Engineer: An arginine on a helix of the target sits amid a cluster of contacts from our nanobody's CDR3 loop. The target is the Rho-binding antiterminator from Oscillospiraceae: MKTYTVNQTEICIEGITRTTYGLTGETVEISDISLDREKVEALAERCSRLEVSECHLYDIVEDSYGLPL

The starting nanobody is: QVQLQESGGGLVQPGGSLRLSCAASGSDIRGYLMGWYRQAPGKQREQVATILSESFAKYADSVKGRFTISRDNAKNTVYLQMNSLKPEDTAVYYCNAEDLWSYDPEDISWGQGTQVTVSS

This is the structural model for those sequences.
């Protein structure tokens, strides 16, 4: 069973510290996906429920860069 | 909210082919789990194929090797290429979209359906 959880990182954007959110899997970690915690939580839940392979997680995140997230 | 319109259904002989289209509007399909489902009379709706990315698609065992799901991001459209059709494939085919980035798991959008009939 694949389980993904939300991670968080602080980054500095133009002198302001912001919390960003990413995904952690069994062997993979993707940081800084979005500033919107609820969207990343929704993605984590769905990727876990759908048992998305870790190698395909990057495709989903890469597709998101063209979206208004 | 995404809106979905299916097309391409029809009557075809066994062994024939059809290509279904699902045109999406209102949102970009890259943010969705897109899928094709079907329902034959008197049966429950069943999953046929789903797609998360151009390289990540899943299929029901009954259609593997015969059906191919694909998407065209520029046209905001998902396709189902159906080859080697059998009478058992007769059903109404529905497109759906599930938002990957929304917390509401009940917010699934459906098209109106398109009839596929395979008969000799």
């Amino acid at each position: 069973m694949k389980t993904y959880t939300v991670n968080q990182t602080e980054i500095c954007i133009e002198g302001i510290t912001r919390t960003t959110y990413g995904l952690t899997g069994e062997t993979v970690e993707i940081s800084d996906i979005s500033l919107d915690r609820e969207k990343v939580e929704a993605l984590a839940e769905r990727c876990s429920r759908l048992e998305v392979s870790e190698c395909h997680l990057y495709d989903i995140v890469e597709d998101s860069y063209g979206l208004p997230l | 909210q995404v809106q979905l319109q299916e097309s391409g259904g029809g009557l075809v002989q066994p062994g024939g082919s059809l290509r279904l289209s699902c045109a999406a509007s209102g949102s970009d399909i890259r943010g969705y789990l897109m899928g094709w489902y079907r329902q034959a009379p008197g049966k429950q709706r069943e999953q046929v194929a789903t797609i998360l990315s151009e390289s990540f698609a899943k299929y029901a065992d009954s259609v593997k090797g015969r059906f191919t799901i694909s998407r065209d991001n520029a046209k905001n459209t998902v396709y189902l290429q159906m080859n080697s059709l059998k009478p058992e494939d007769t059903a109404v085919y529905y497109c759906n979209a599930e938002d990957l980035w929304s917390y509401d798991p009940e917010d699934i959008s459906w098209g109106q359906g398109t009839q596929v009939t395979v008969s000799s």

Analyst: That arginine is R46, numbering sequentially along each chain. Every structure and every effect on binding here comes from computation, not measurement.

Engineer: The first round changes the binder with D28→K and S55→G. D28 in CDR1 rests on target L67, and S55 in CDR2 hydrogen-bonds to target D59.

Analyst: Computed binding drops sharply. No reliable pose emerges, so the charge reversal and the missing hydroxyl can't be judged separately.

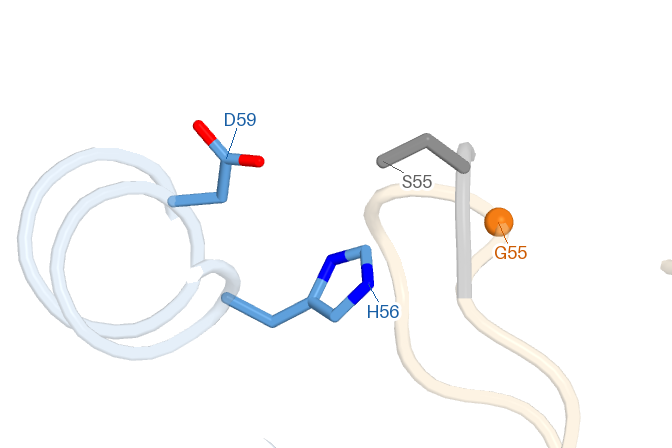
S55→G beside target H56 and D59, with old side chains gray, new ones orange and target residues blue. Each close-up shows one of several predicted models, with close polar atoms joined by dashes; a bond that most other predictions lack is treated as absent in the text.

Engineer: What about E98→D and W101→L in CDR3? E98 forms salt bridges with target R46 and R49, while W101 lies against target I33, K39, L43, S64 and L69.

Analyst: That is a much poorer predicted binder, with no dependable placement. Aspartate may fall short of the arginines, or leucine may cover too little surface.

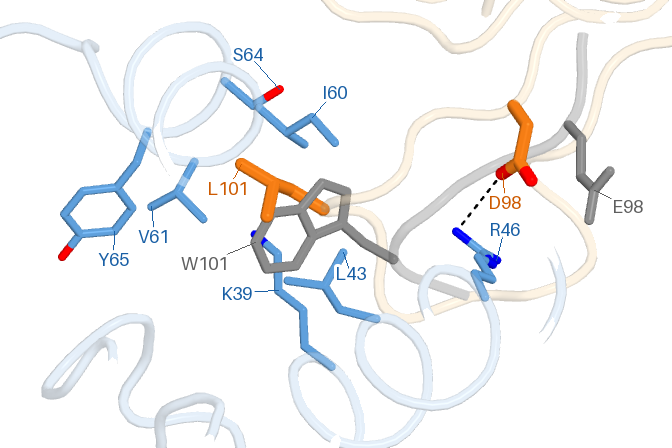
W101→L and E98→D near target K39, L43, R46 and S64.

Engineer: And W101→F with Y103→S? The tryptophan covers that patch, and Y103 touches target E41 and A42.

Analyst: Computed binding is essentially unchanged, and the parent sequence stays. F101 keeps the tryptophan's partners except I33, while S103 only grazes target E38 and A42. A smaller ring seems adequate in this pairing.

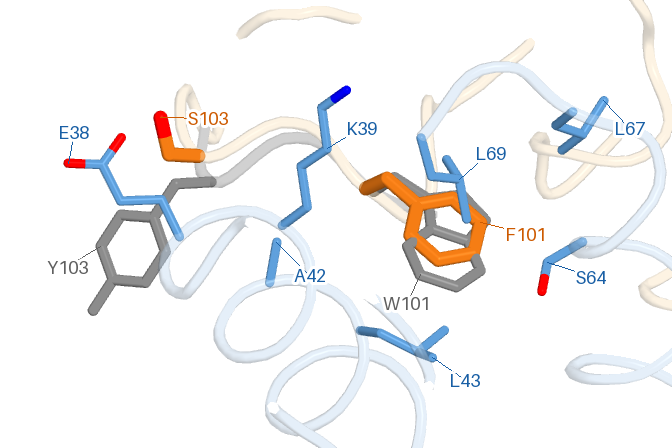
W101→F and Y103→S near target E38, K39, A42 and L43.

Engineer: D28→N and S55→Y replace the residues touching target L67 and D59.

Analyst: They are expected to reduce affinity. N28 finds no stable partner, Y55 moves to packing and a backbone hydrogen bond with target H56, and binder Y103 leaves target A42. The gain apparently doesn't cover the losses.

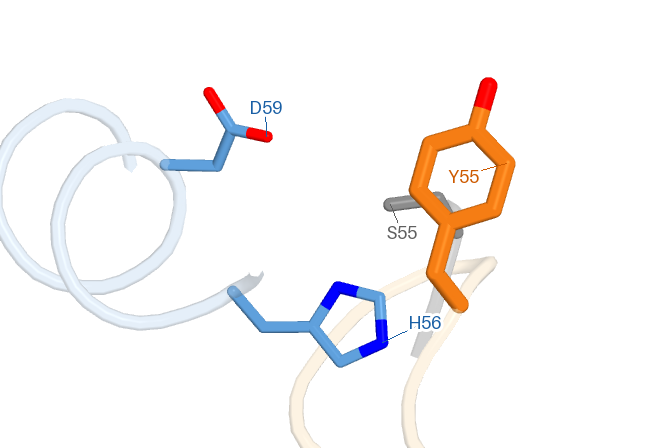
S55→Y beside target H56 and D59.

Engineer: How about F56→Y and Y103→K? F56 in CDR2 rests on target V52 and H56, and Y103 on target E41 and A42.

Analyst: This is a better predicted binder, and it becomes the parent sequence. Y56 keeps the same partners. K103 lies along target E38 and A42 and forms a salt bridge with E41. A positive charge plausibly suits this acidic stretch of helix, though the tyrosine may contribute too.

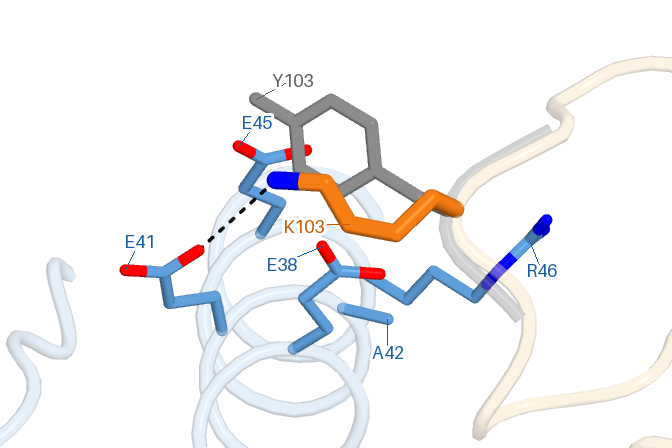
Y103→K near target E38, E41 and A42.

Engineer: Next come S53→G and D99→E. Binder S53 sits against target D59, and D99 has a backbone hydrogen bond with target R46.

Analyst: Computed binding goes down. E99 keeps that bond, but G53 only brushes target I60 and D63. Binder Y56 gains hydrogen bonds to the target backbone, yet binder S55 and D104 lose theirs to D59 and R46. Binder E54 also nears target D63, suggesting some repulsion.

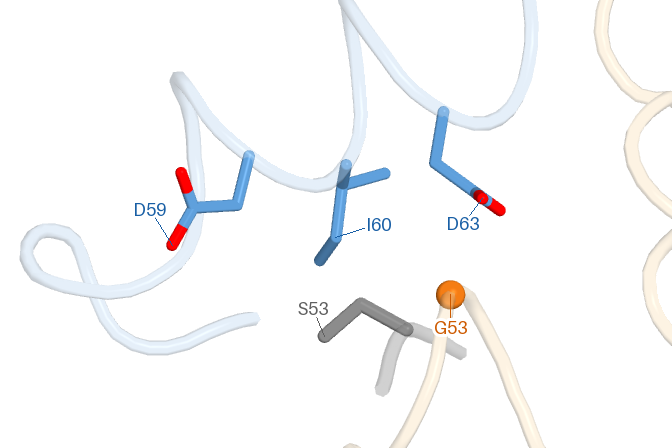
S53→G near target D59, I60 and D63.

Engineer: What of G31→E and L100→R? G31 skims target L67, and L100 lightly touches target A42, L43, R46, L50 and I60.

Analyst: The pair is expected to reduce affinity greatly. R100 forms a salt bridge with target D63, but E31 has no lasting contact, and binder D28 and R30 lose L67 and D63. Charges may sit badly among these largely nonpolar neighbors.

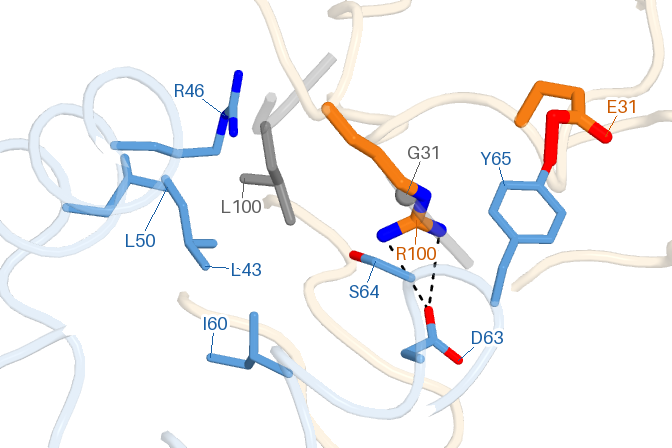
L100→R and G31→E near target L43, R46, I60 and D63.

Engineer: And S53→R with W101→Y? The serine touches target D59, and the tryptophan covers the patch around target L43.

Analyst: The result is a far poorer predicted binder, without a trustworthy pose. Arginine may crowd CDR2, or tyrosine's hydroxyl may be awkward to bury.

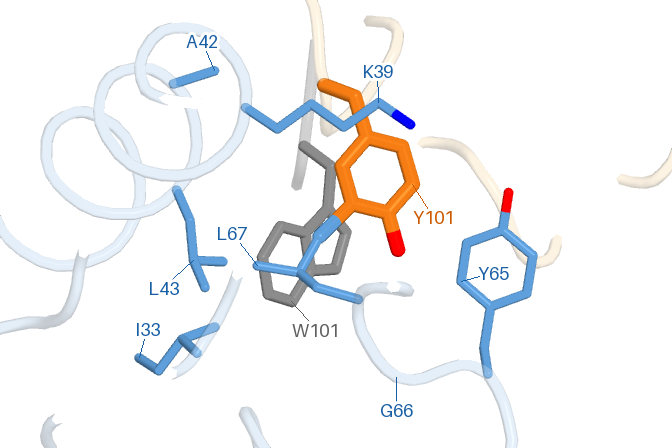
W101→Y near target I33, K39, L43 and L67.

Engineer: Consider R30→E and L100→I. R30 lies against target D63 and L67, and L100 sits loosely by target L43 and R46.

Analyst: Down goes computed binding. I100 gains backbone hydrogen bonds with L43 and R46, but E30 hardly reaches D63. Binder R71, in the framework, loses its salt bridge to D63, and binder D28 and S55 lose their contacts. An acid beside D63 is probably unfavorable.

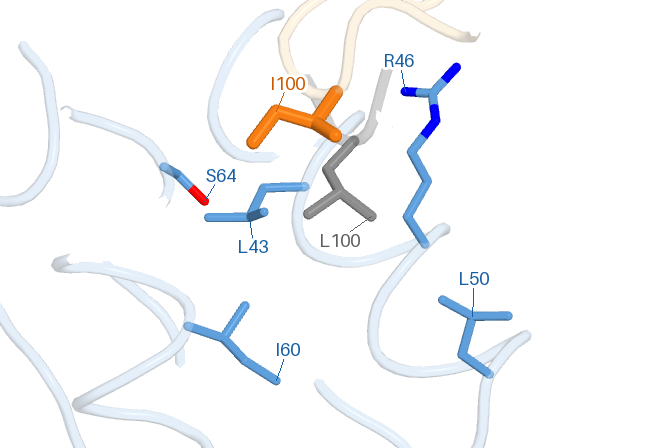
L100→I near target L43, R46 and S64.

Engineer: S53→A and E98→L alter the residue against target D59 and the one salt-bridged to target R46.

Analyst: A large reduction in affinity is expected. A53 fits against target D59, I60 and D63, while L98 merely rests on R46. Losing the charge pair is the likelier cause, since nonpolar contact can't offset arginine's charge.

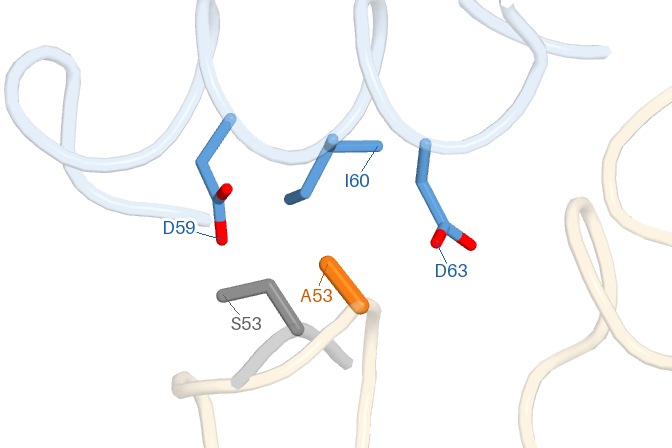
S53→A near target D59, I60 and D63.

Engineer: What about Y56→T and L100→M? Y56 leans on target V52 and H56, and L100 grazes target L43 and its neighbors.

Analyst: That makes a poorer predicted binder. M100 settles against target L43 and S64, but T56 shifts to target L50. Binder R30 and R71 lose D63, and binder S55 loses D59. Threonine may be too small to stand in for the ring.

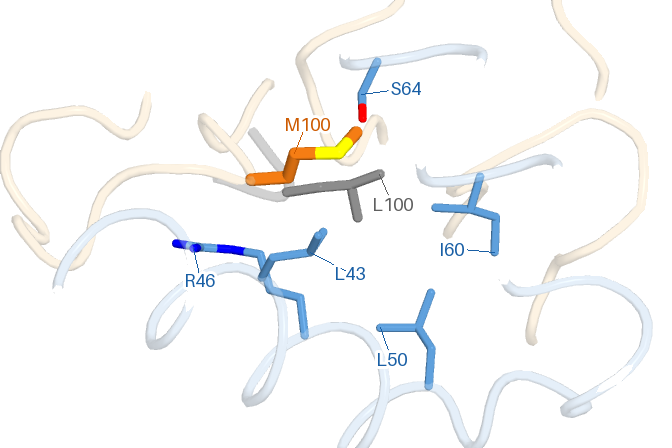
L100→M near target L43, R46 and S64.

Engineer: And G31→S with D99→L? G31 skims target L67, and D99 has its backbone bond with target R46.

Analyst: Computed binding falls. S31 only brushes target S64 and L67, and L99 keeps the backbone bond. Binder D28, R30 and D104 lose contacts with L67, D63 and R46. Removing an acid near R46 might matter, but the contacts don't settle the cause.

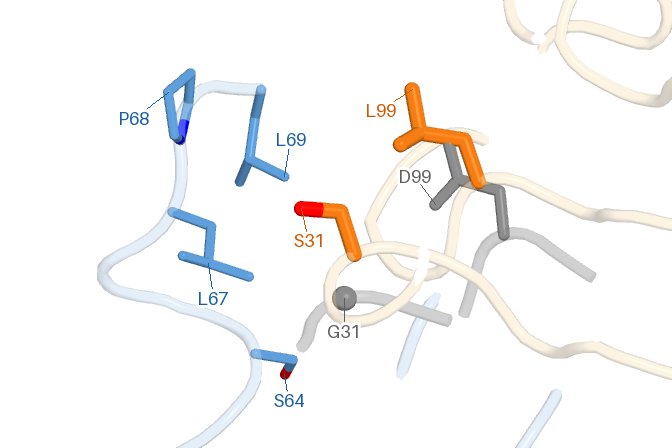
D99→L and G31→S, with target S64, L67, P68 and L69.

Engineer: Take R30→Y and P105→W. R30 touches target D63 and L67, while P105 just reaches target R46.

Analyst: These are expected to reduce affinity. W105 spreads over target A42, E45 and R46, but Y30 keeps only D63, binder D28 leaves L67, and binder R71 loses its salt bridge. The losses around D63 seem to outweigh the added surface.

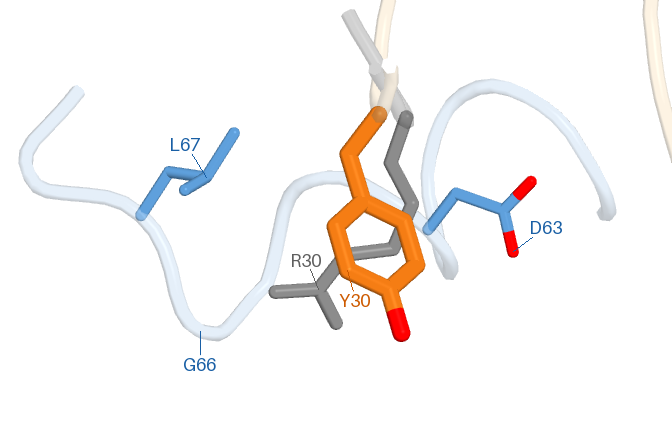
R30→Y near target D63, G66 and L67.

Engineer: How about W101→L and K103→P? W101 covers the target's L43 patch, and K103 pairs with target E41.

Analyst: Computed binding plunges, and the pose is unresolved. A large ring and a charge disappear together, and proline may also distort CDR3.

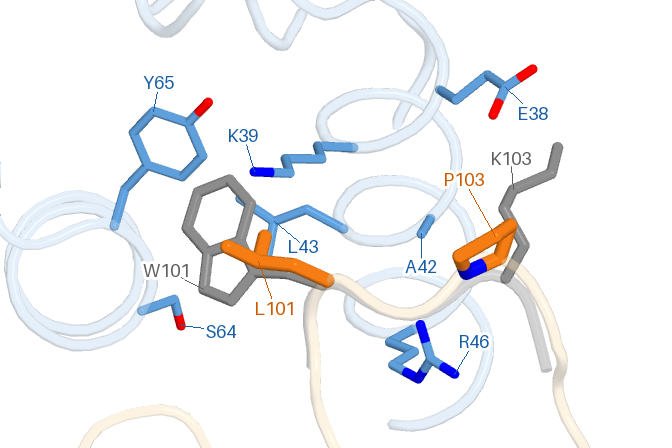
W101→L and K103→P near target E38, K39, A42 and L43.

Engineer: Now R30→T and Y56→D. R30 meets target D63 and L67, and Y56 meets target V52 and H56.

Analyst: The variant is a much poorer predicted binder, with no credible pose. Both side chains shrink, and aspartate might also be repelled by target E51.

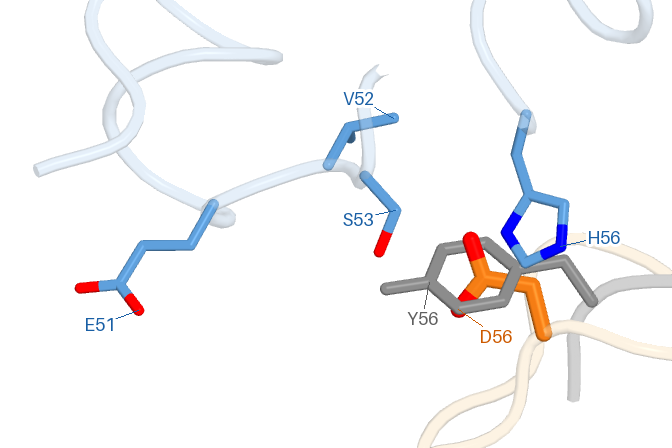
Y56→D near target E51, V52, S53 and H56.

Engineer: And R30→T with Y56→T, giving up the same contacts?

Analyst: Again computed binding goes far down, with no reliable placement. An acid at binder position 56 therefore isn't needed for the drop. Shortening the arginine, removing the ring, or both could explain it.

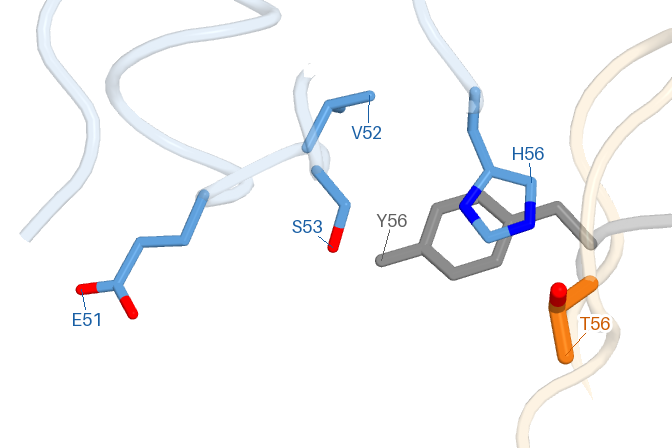
Y56→T near target V52 and H56, with the variant overlaid on the parent sequence's pose.

Engineer: What about G31→L and S55→G? G31 skims target L67, and S55 hydrogen-bonds to target D59.

Analyst: This pair is expected to enhance affinity greatly, and it becomes the parent sequence. L31 nestles against target S64 and L67, while G55 only grazes target H56. Leucine probably fills space that glycine leaves open, though the changes aren't separated. S55→G also appears in the first round, so that drop may owe more to D28→K.

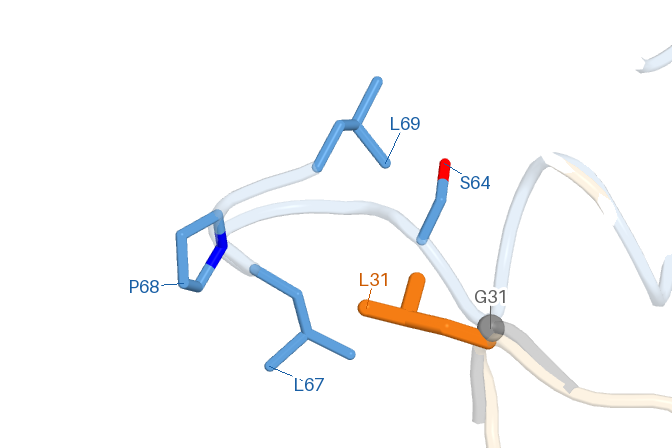
G31→L near target S64, L67, P68 and L69.

Engineer: Then L52→Y and E98→P? Binder L52 rests on target I60, and E98 pairs with target R46 and R49.

Analyst: Computed binding goes down steeply, leaving no dependable pose. Tyrosine may be too bulky, while proline removes the charge and constrains the backbone.

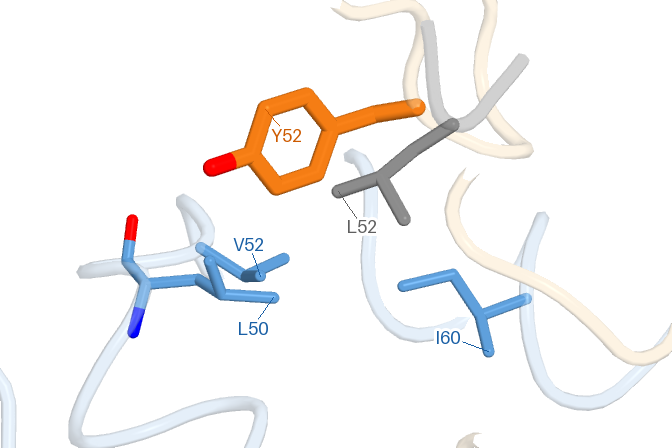
L52→Y near target L50, V52 and I60, with the variant overlaid on the parent sequence's pose.

Engineer: And R30→K with S102→D? R30 touches target D63 and L67, and S102 has a backbone hydrogen bond with target R46.

Analyst: It is a far poorer predicted binder, and its placement is uncertain. Lysine may lack arginine's reach, or aspartate may disturb the loop, but the contacts can't say which.

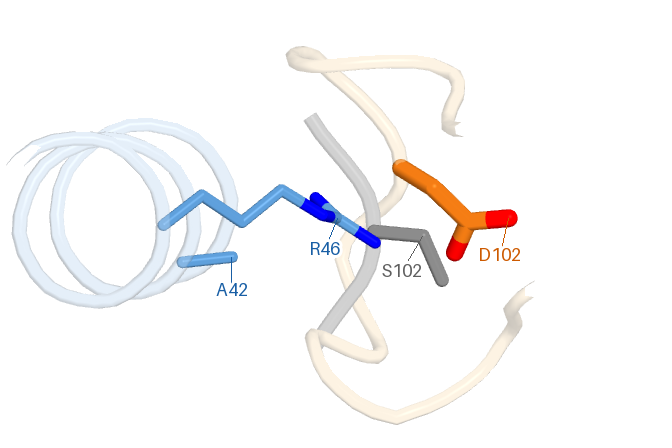
S102→D beside target A42 and R46.

Engineer: Which design comes out best overall?

Analyst: The one carrying G31→L, S55→G, F56→Y and Y103→K: QVQLQESGGGLVQPGGSLRLSCAASGSDIRLYLMGWYRQAPGKQREQVATILSEGYAKYADSVKGRFTISRDNAKNTVYLQMNSLKPEDTAVYYCNAEDLWSKDPEDISWGQGTQVTVSS

It is a far better predicted binder than the start, though confidence in its interface is only moderate.

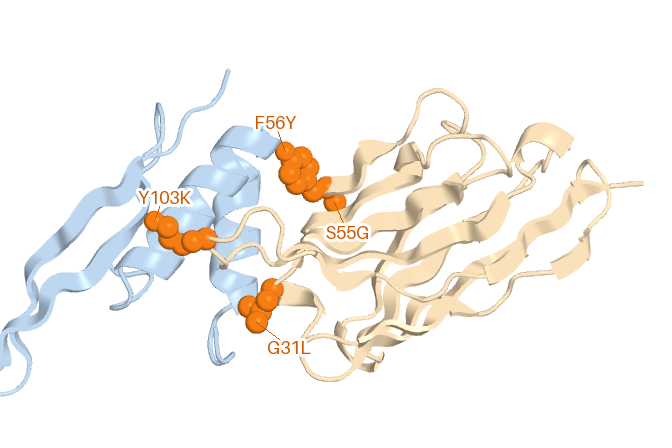
The final complex, with the target pale blue, the binder pale orange and side chains that differ from the start as orange spheres.

Engineer: So what does this target want from a binder?

Analyst: The predictions favor a CDR3 built around target R46, with binder E98 pairing with R46 and R49, and backbone hydrogen bonds involving binder D99, S102 and D104. They favor tryptophan, or perhaps phenylalanine, at binder 101 over target L43, and lysine at binder 103 by target E41.

Elsewhere they favor leucine at binder 31 against target L67, an aromatic ring at binder 56 on target V52 and H56, small residues at binder 53 and 55, and binder R30 and R71 beside target D63.

They argue against replacing binder E98, R30 or L100, shrinking the ring at 56, putting leucine at 101, or bringing acids toward target D63. New contacts often come with losses elsewhere, and because every change is paired with another, each single-residue preference remains an inference.